Client: The target is a universal stress protein from Pseudomonadota.

Target sequence: MKILLAVDGSKAAQAATKLAAQMAKALAAPPTLVLMHSDAPLMRRVAAELGLDATRKYHEGNSNLALKPSRAVLKRAGVAFEEKTTVGDPAESITKAAKAGKFDLVIMGSHGRTALSSVLLGSVANKVLSQSTVPVLVVR

Starting nanobody sequence: QVQLVESGGGLVQPGRSLRLSCAASGYDYIIVLMAWYRQAPGKQRELVASIFYDGSAKYADSVKGRFTISRDNGKNTVYLQMNSLKPEDTAVYYCNVLPQGYWGQGTQVTVSS

Computed backbone of the complex, before any changes:
Amino acid sequence: MKILLAVDGSKAAQAATKLAAQMAKALAAPPTLVLMHSDAPLMRRVAAELGLDATRKYHEGNSNLALKPSRAVLKRAGVAFEEKTTVGDPAESITKAAKAGKFDLVIMGSHGRTALSSVLLGSVANKVLSQSTVPVLVVR
Amino acid sequence: QVQLVESGGGLVQPGRSLRLSCAASGYDYIIVLMAWYRQAPGKQRELVASIFYDGSAKYADSVKGRFTISRDNGKNTVYLQMNSLKPEDTAVYYCNVLPQGYWGQGTQVTVSS
């Protein structure tokens, strides 16, 4: 079983990570778990102001900080995982990675870091559900 | 909610110093890149300085050697130490959390004899 766990460092992403860890420990055979972050691209003007090296450092920094809480959860649970980072629209990147990697399941949080609690689902989760051909588990 | 609050502006004589601060709140994570911009009347807003969470910084040519940007990652707070102020430094100064479009109300810096 191959699971794509998409995170952004939010509380919902941490909840999604905890559920993924519980599932991994409950399965008869350990799943292949890939921990993924997709960082939204900078606007072209902003990237030009920063320059190529600074833009790369910016995206690497964002991904490292987004992955850090989920790394801690998975390591503490004794769950093996691989990491994947991309720069691109998060919903498109998640759905593309899930299909290309022949994943059986996508796990993600219902809301991101800045999503209002009054909305039903965050914009990324909503788009992934509408675009994905792979089953999606959304965690509250 | 995400909020940016600038402070430390004022009216000073040429050659004097000011220290600006900006507290970013409503974030539950470390902000990778913070910056100061300024806008003089009738001019476009310009980047003054930027700083990564590891402390590496970049400056506009017009302020190099006079201004120093710094940050406190634990508080998501960015500072701008402005030394040897000149009349051309007169502007509203804004902090920004790149790349999002979040802006504070700004703080006025006026350098006049």

Consultant: All structures and binding effects here are computed predictions, with no experimental measurements behind them.

Client: Numbering sequentially along each chain, binder Lys58 in CDR2 just brushes target Leu50. If we swap in K58R, does the binder hold onto the target any differently?

Consultant: Yes, it is predicted to hold on better. Arg58 rests against target Ala54. The charge is unchanged, so the gain may come from arginine's longer reach and flat end fitting this helical surface. K58R joins the parent sequence.

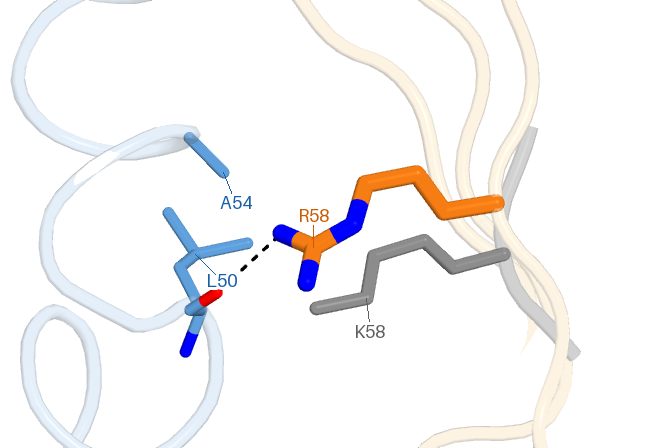
K58R near target Leu50 and Ala54, with the old side chain gray, the new one orange and target residues blue. Here and below, any dashes link polar atoms that lie close in one sampled model; the text counts only contacts that most of the models share.

Client: Binder Asp54 in CDR2 forms a salt bridge with target Lys57. Does the binder bind better with D54W?

Consultant: No, predicted binding is far worse, and no reliable bound arrangement emerges. Tryptophan removes the negative charge facing the lysine and adds a bulky ring, and either could be responsible. We keep Asp54.

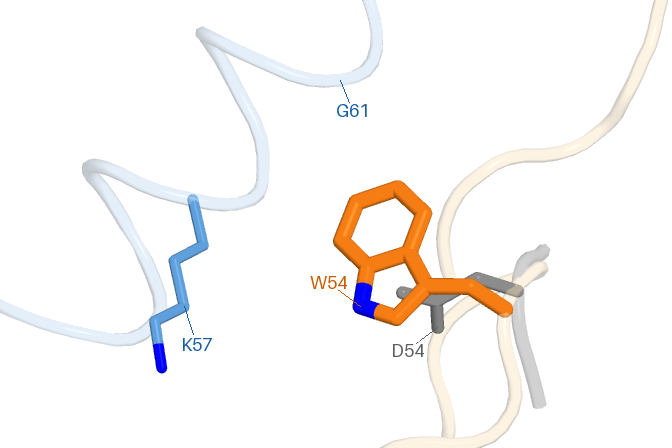
D54W with target Lys57 and Gly61.

Client: Binder Phe52, also in CDR2, lies against target Ala54, Lys57 and Tyr58. In your view, does F52S make the binder stick better?

Consultant: No, it makes modelled binding much worse, leaving the binder's placement uncertain. A small, polar serine probably cannot cover the nonpolar surface offered by the alanine, the lysine's carbon chain and the tyrosine ring. Phe52 stays.

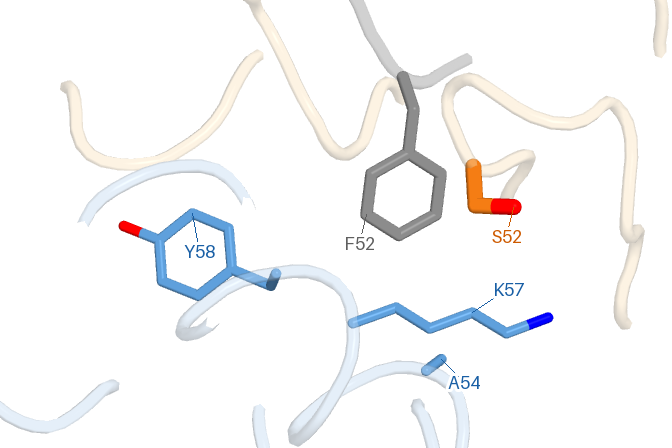
F52S with target Ala54, Lys57 and Tyr58.

Client: Binder Leu33 in CDR1 contacts target Leu50 and Tyr58. If we swap in L33E, does the hold change?

Consultant: Yes, the binder is predicted to lose much of its hold, and its new contacts cannot be trusted. Burying a charged glutamate against a leucine and an aromatic ring would cost it favorable interactions with water, which likely explains the loss. We keep Leu33.

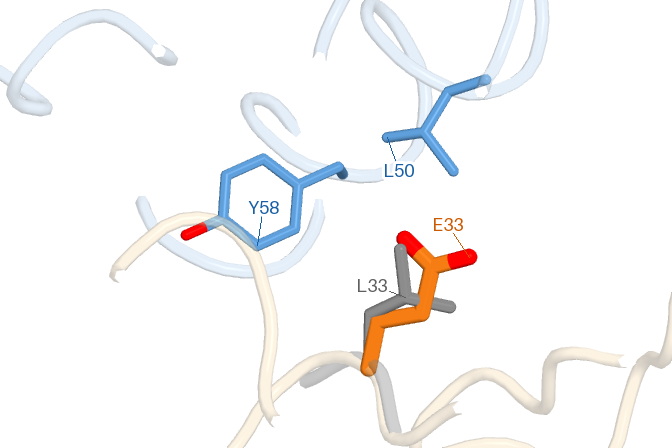
L33E laid onto the parent's pose, with target Leu50 and Tyr58.

Client: Binder Arg58 now rests on target Ala54. Does the binder bind better with R58W?

Consultant: No, it is expected to bind far worse, with no dependable picture of the complex. Size alone apparently does not explain arginine's advantage. The site may prefer a flexible, positive side chain to a rigid ring, perhaps because target Glu49 is nearby. Arg58 remains.

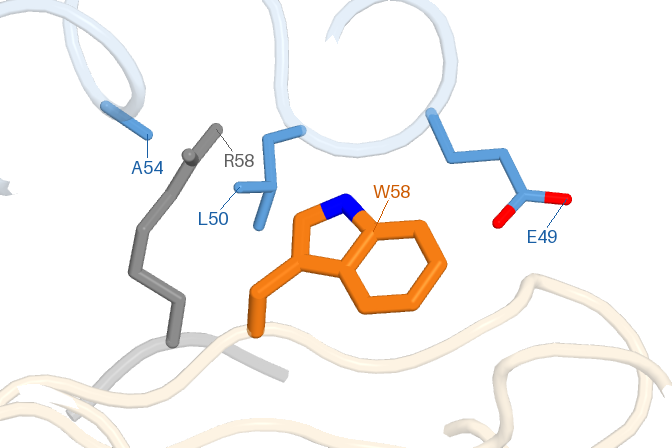
R58W with target Glu49, Leu50 and Ala54.

Client: Binder Val32 in CDR1 nestles against target Tyr58, Gly61 and Asn62. Would you expect V32A to make the binder stick better?

Consultant: No, it makes predicted binding worse. Ala32 keeps only the contact with target Asn62. Glycine leaves a shallow hollow on a helix, and valine's branches probably fill the one at target Gly61 better than a lone methyl group. We keep Val32.

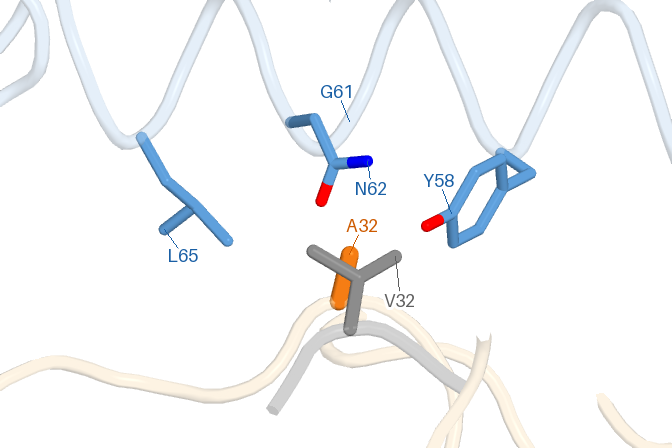
V32A with target Tyr58, Gly61, Asn62 and Leu65.

Client: Binder Asp28 in CDR1 grazes target Arg113. With D28K swapped in, does the binder hold on any differently?

Consultant: Yes, its computed hold weakens, and where it sits becomes unclear. Reversing the charge near an arginine could introduce repulsion, though such a faint original contact makes that explanation tentative. The parent sequence is unchanged.

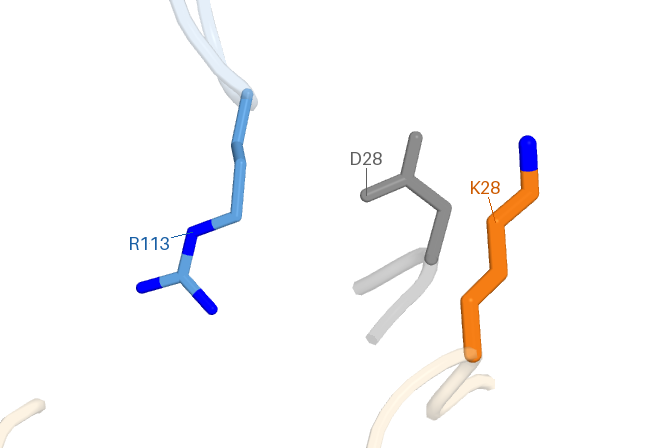
D28K with target Arg113.

Client: Binder Tyr53 in CDR2 makes light contact with target Gly61 and Leu65. Is binding better with Y53P?

Consultant: No, it is predicted to be worse, without a well-defined bound position. Proline restricts the backbone and lacks an amide hydrogen, so it may distort the loop carrying binder Phe52 and Asp54. Losing the tyrosine ring could also matter. Tyr53 stays.

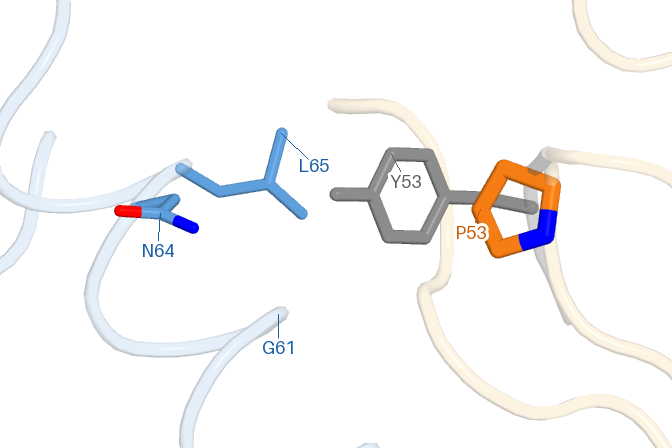
Y53P with target Gly61, Asn64 and Leu65.

Client: Returning to binder Asp54 and its salt bridge to target Lys57, does D54E make the binder stick better?

Consultant: No, it makes modelled binding worse, and the complex is too uncertain to say whether the bridge survives. Glutamate keeps the charge but is one carbon longer. Taken with D54W, this suggests that the position needs a short side chain, and that negative charge alone is insufficient. We keep Asp54.

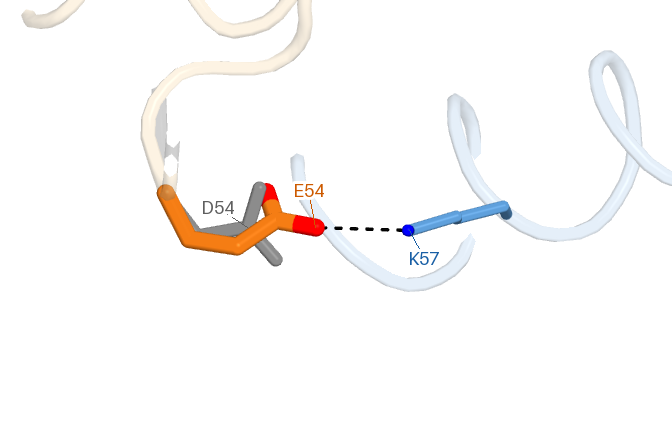
D54E with target Lys57.

Client: Binder Asp28 only skims target Arg113. If we make the same exchange there, D28E, is the hold any different?

Consultant: Not really; the predicted hold is about the same as before. Glu28 has no persistent contact with the target. The extra carbon is probably tolerated because this position lies at the rim, with no close pairing to disturb. The parent sequence retains Asp28.

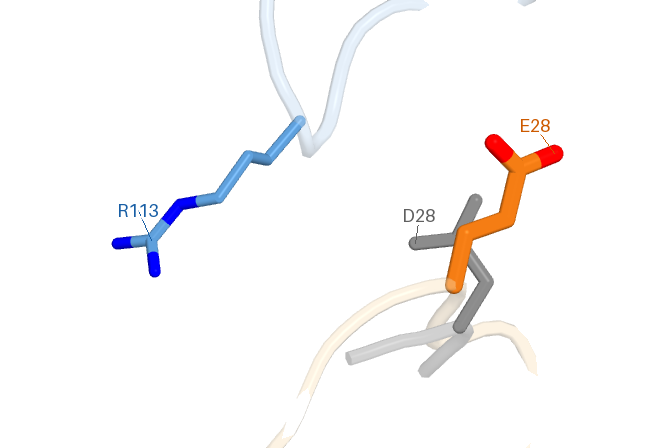
D28E with target Arg113.

Client: Binder Pro99 in CDR3 leans on target Tyr58. Does the binder bind better with P99G?

Consultant: Yes, it is predicted to bind better. Gly99 makes only glancing contact with target Leu42 and Tyr58, so the contacts do not explain the gain. Removing proline's constraint may let CDR3 settle into a more favorable shape. P99G is carried forward, making the parent sequence K58R+P99G.

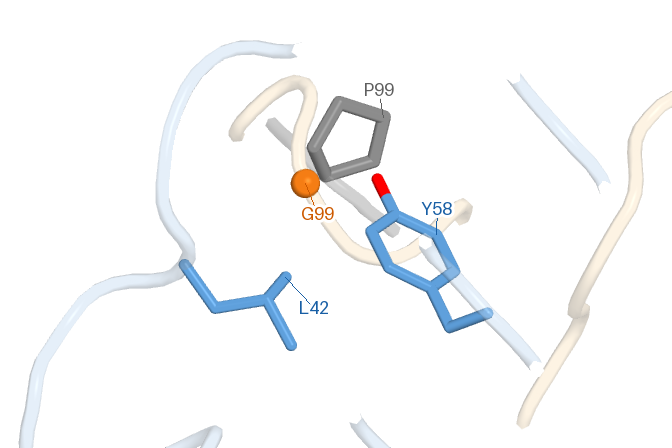
P99G with target Leu42 and Tyr58.

Client: In this parent sequence, binder Asp28 lightly touches target Lys11. Do you think D28T makes the binder stick better?

Consultant: No, computed binding stays roughly where it was. Thr28 finds no lasting partner on the target. The negative charge therefore seems dispensable, although the lysine design suggests that a positive one is unwelcome. D28T is not adopted.

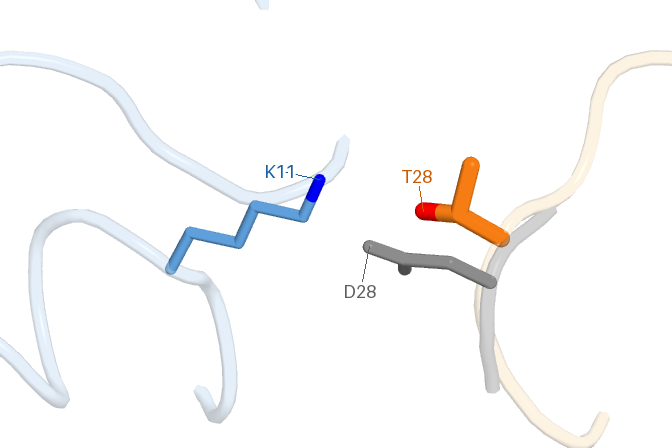
D28T with target Lys11.

Client: Binder Leu98 in CDR3 currently sits against target Leu50. If we swap in L98I, does the binder hold on any differently?

Consultant: Yes, it is predicted to hold on far better. Ile98 fits against target Leu42, Val46 and Tyr58, and its backbone hydrogen-bonds to that tyrosine, as Leu98's did in the starting design. Elsewhere, binder framework residue Leu47 gains contact with target Glu49. Isoleucine is the same size as leucine but branches nearer the backbone, which may suit this hydrophobic patch and help seat the neighboring framework. L98I joins the parent sequence.

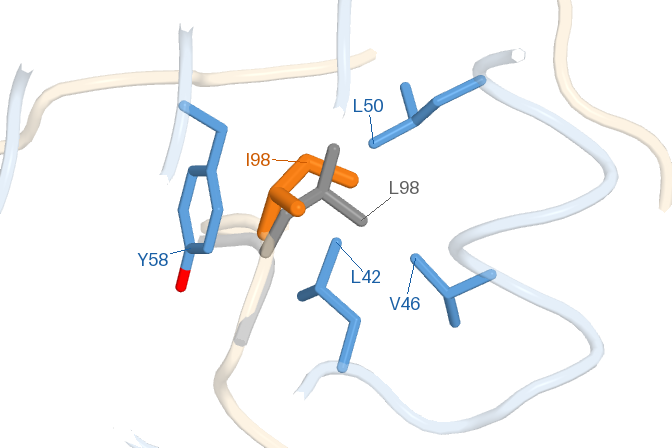
L98I with target Leu42, Val46, Leu50 and Tyr58.

Client: Binder Phe52 still covers target Ala54, Lys57 and Tyr58. Is binding better with F52E?

Consultant: No, it is expected to be far worse, and the binder has no convincing placement. Glutamate could in principle pair with target Lys57, but the result resembles that for serine. Both suggest that this patch needs nonpolar cover. We keep Phe52.

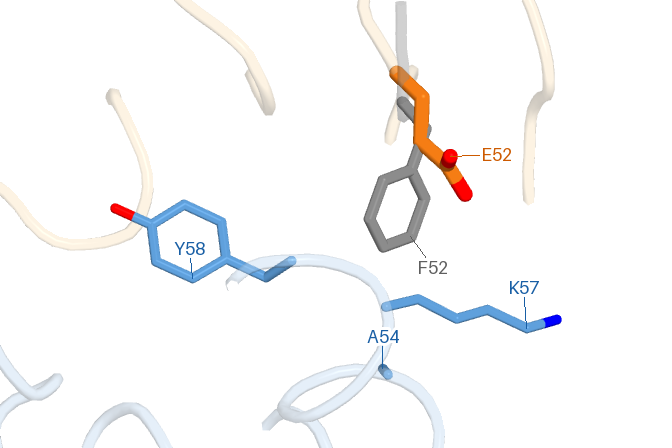
F52E with target Ala54, Lys57 and Tyr58.

Client: For that same binder ring over target Ala54, Lys57 and Tyr58, would F52L make the binder stick better?

Consultant: No, it makes predicted binding much worse. Leu52 contacts only target Lys57. That lysine loses its salt bridge with binder Asp54 and its hydrogen bond with binder Ser56, while the backbone of binder Ile98 loses its bond to target Tyr58. Binder Arg58 gains a hydrogen bond to the backbone of target Leu50, apparently too little to compensate. Hydrophobicity alone seems insufficient: the broad, flat ring probably positions the surrounding interface. Phe52 stays.

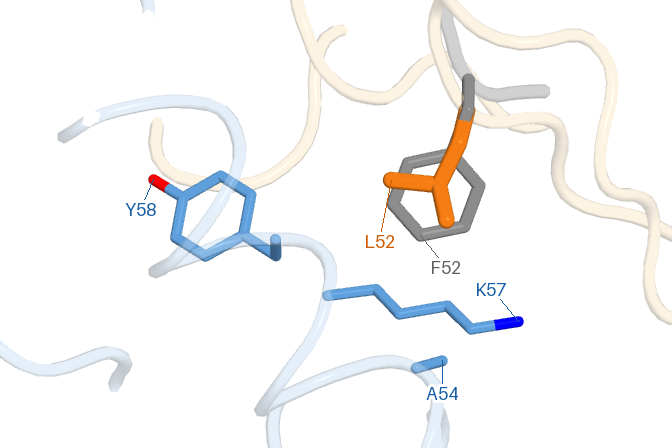
F52L with target Ala54, Lys57 and Tyr58.

Client: Binder Gln100 in CDR3 just reaches target Thr114. With Q100N swapped in, does the hold change?

Consultant: Not really; the modelled hold is much as before. The shorter Asn100 makes no consistent target contact, suggesting that the original touch contributes little. We keep Gln100.

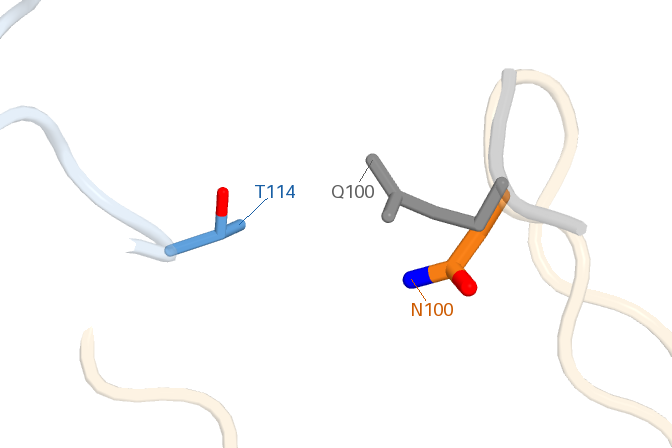
Q100N with target Thr114.

Client: Which design is best overall?

Consultant: K58R+P99G+L98I, which is predicted to bind far better than the starting nanobody and has a confidently modelled interface.

Its sequence is: QVQLVESGGGLVQPGRSLRLSCAASGYDYIIVLMAWYRQAPGKQRELVASIFYDGSARYADSVKGRFTISRDNGKNTVYLQMNSLKPEDTAVYYCNVIGQGYWGQGTQVTVSS

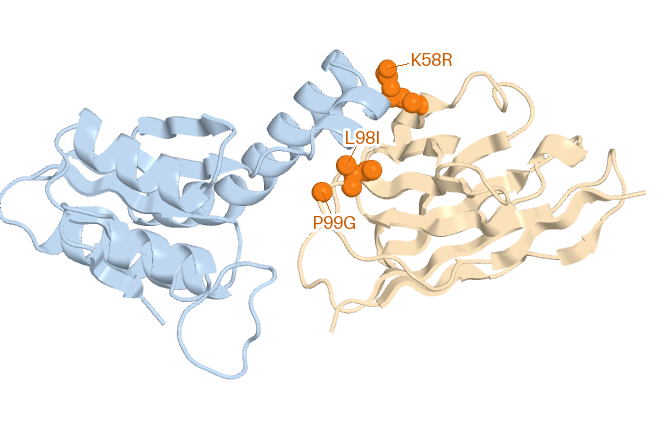
The whole final complex, with the target pale blue, the binder pale orange and the side chains changed by K58R+P99G+L98I as orange spheres.

Client: What does this target want from a binder?

Consultant: The predictions favor closely fitted nonpolar side chains around target Tyr58. On the binder, that means an aromatic ring at Phe52, a branched Val32 over target Gly61, a hydrophobic Leu33 beside target Leu50, and Ile98 reaching target Leu42 and Val46. Glycine is favored over proline at binder position 99. The isoleucine gain appears with Arg58 and Gly99 already present, so it may depend on them.

Beside this core, the predictions favor the short, acidic binder Asp54 pairing with target Lys57, and arginine at binder position 58 against target Ala54. Other modelled contacts are untested by mutation. Binder Ser56 hydrogen-bonds to target Lys57, binder Tyr29 lies on target Arg113 and Thr114, and binder Ile30 meets target Leu65. In the framework, Tyr37 and Leu47 engage target Glu49, and the backbone of binder Arg45 hydrogen-bonds to target Arg45.

On the binder, the predictions disfavor trading Phe52 for a polar or smaller aliphatic residue, putting an acid at 33, shrinking Val32, lengthening Asp54, or placing tryptophan at 58, proline at 53 or lysine at 28. Mild changes at rim positions 28 and 100 make little predicted difference. At the close contacts, the predictions favor exact shape as well as suitable chemistry, since even conservative mutations there shift expected binding in either direction.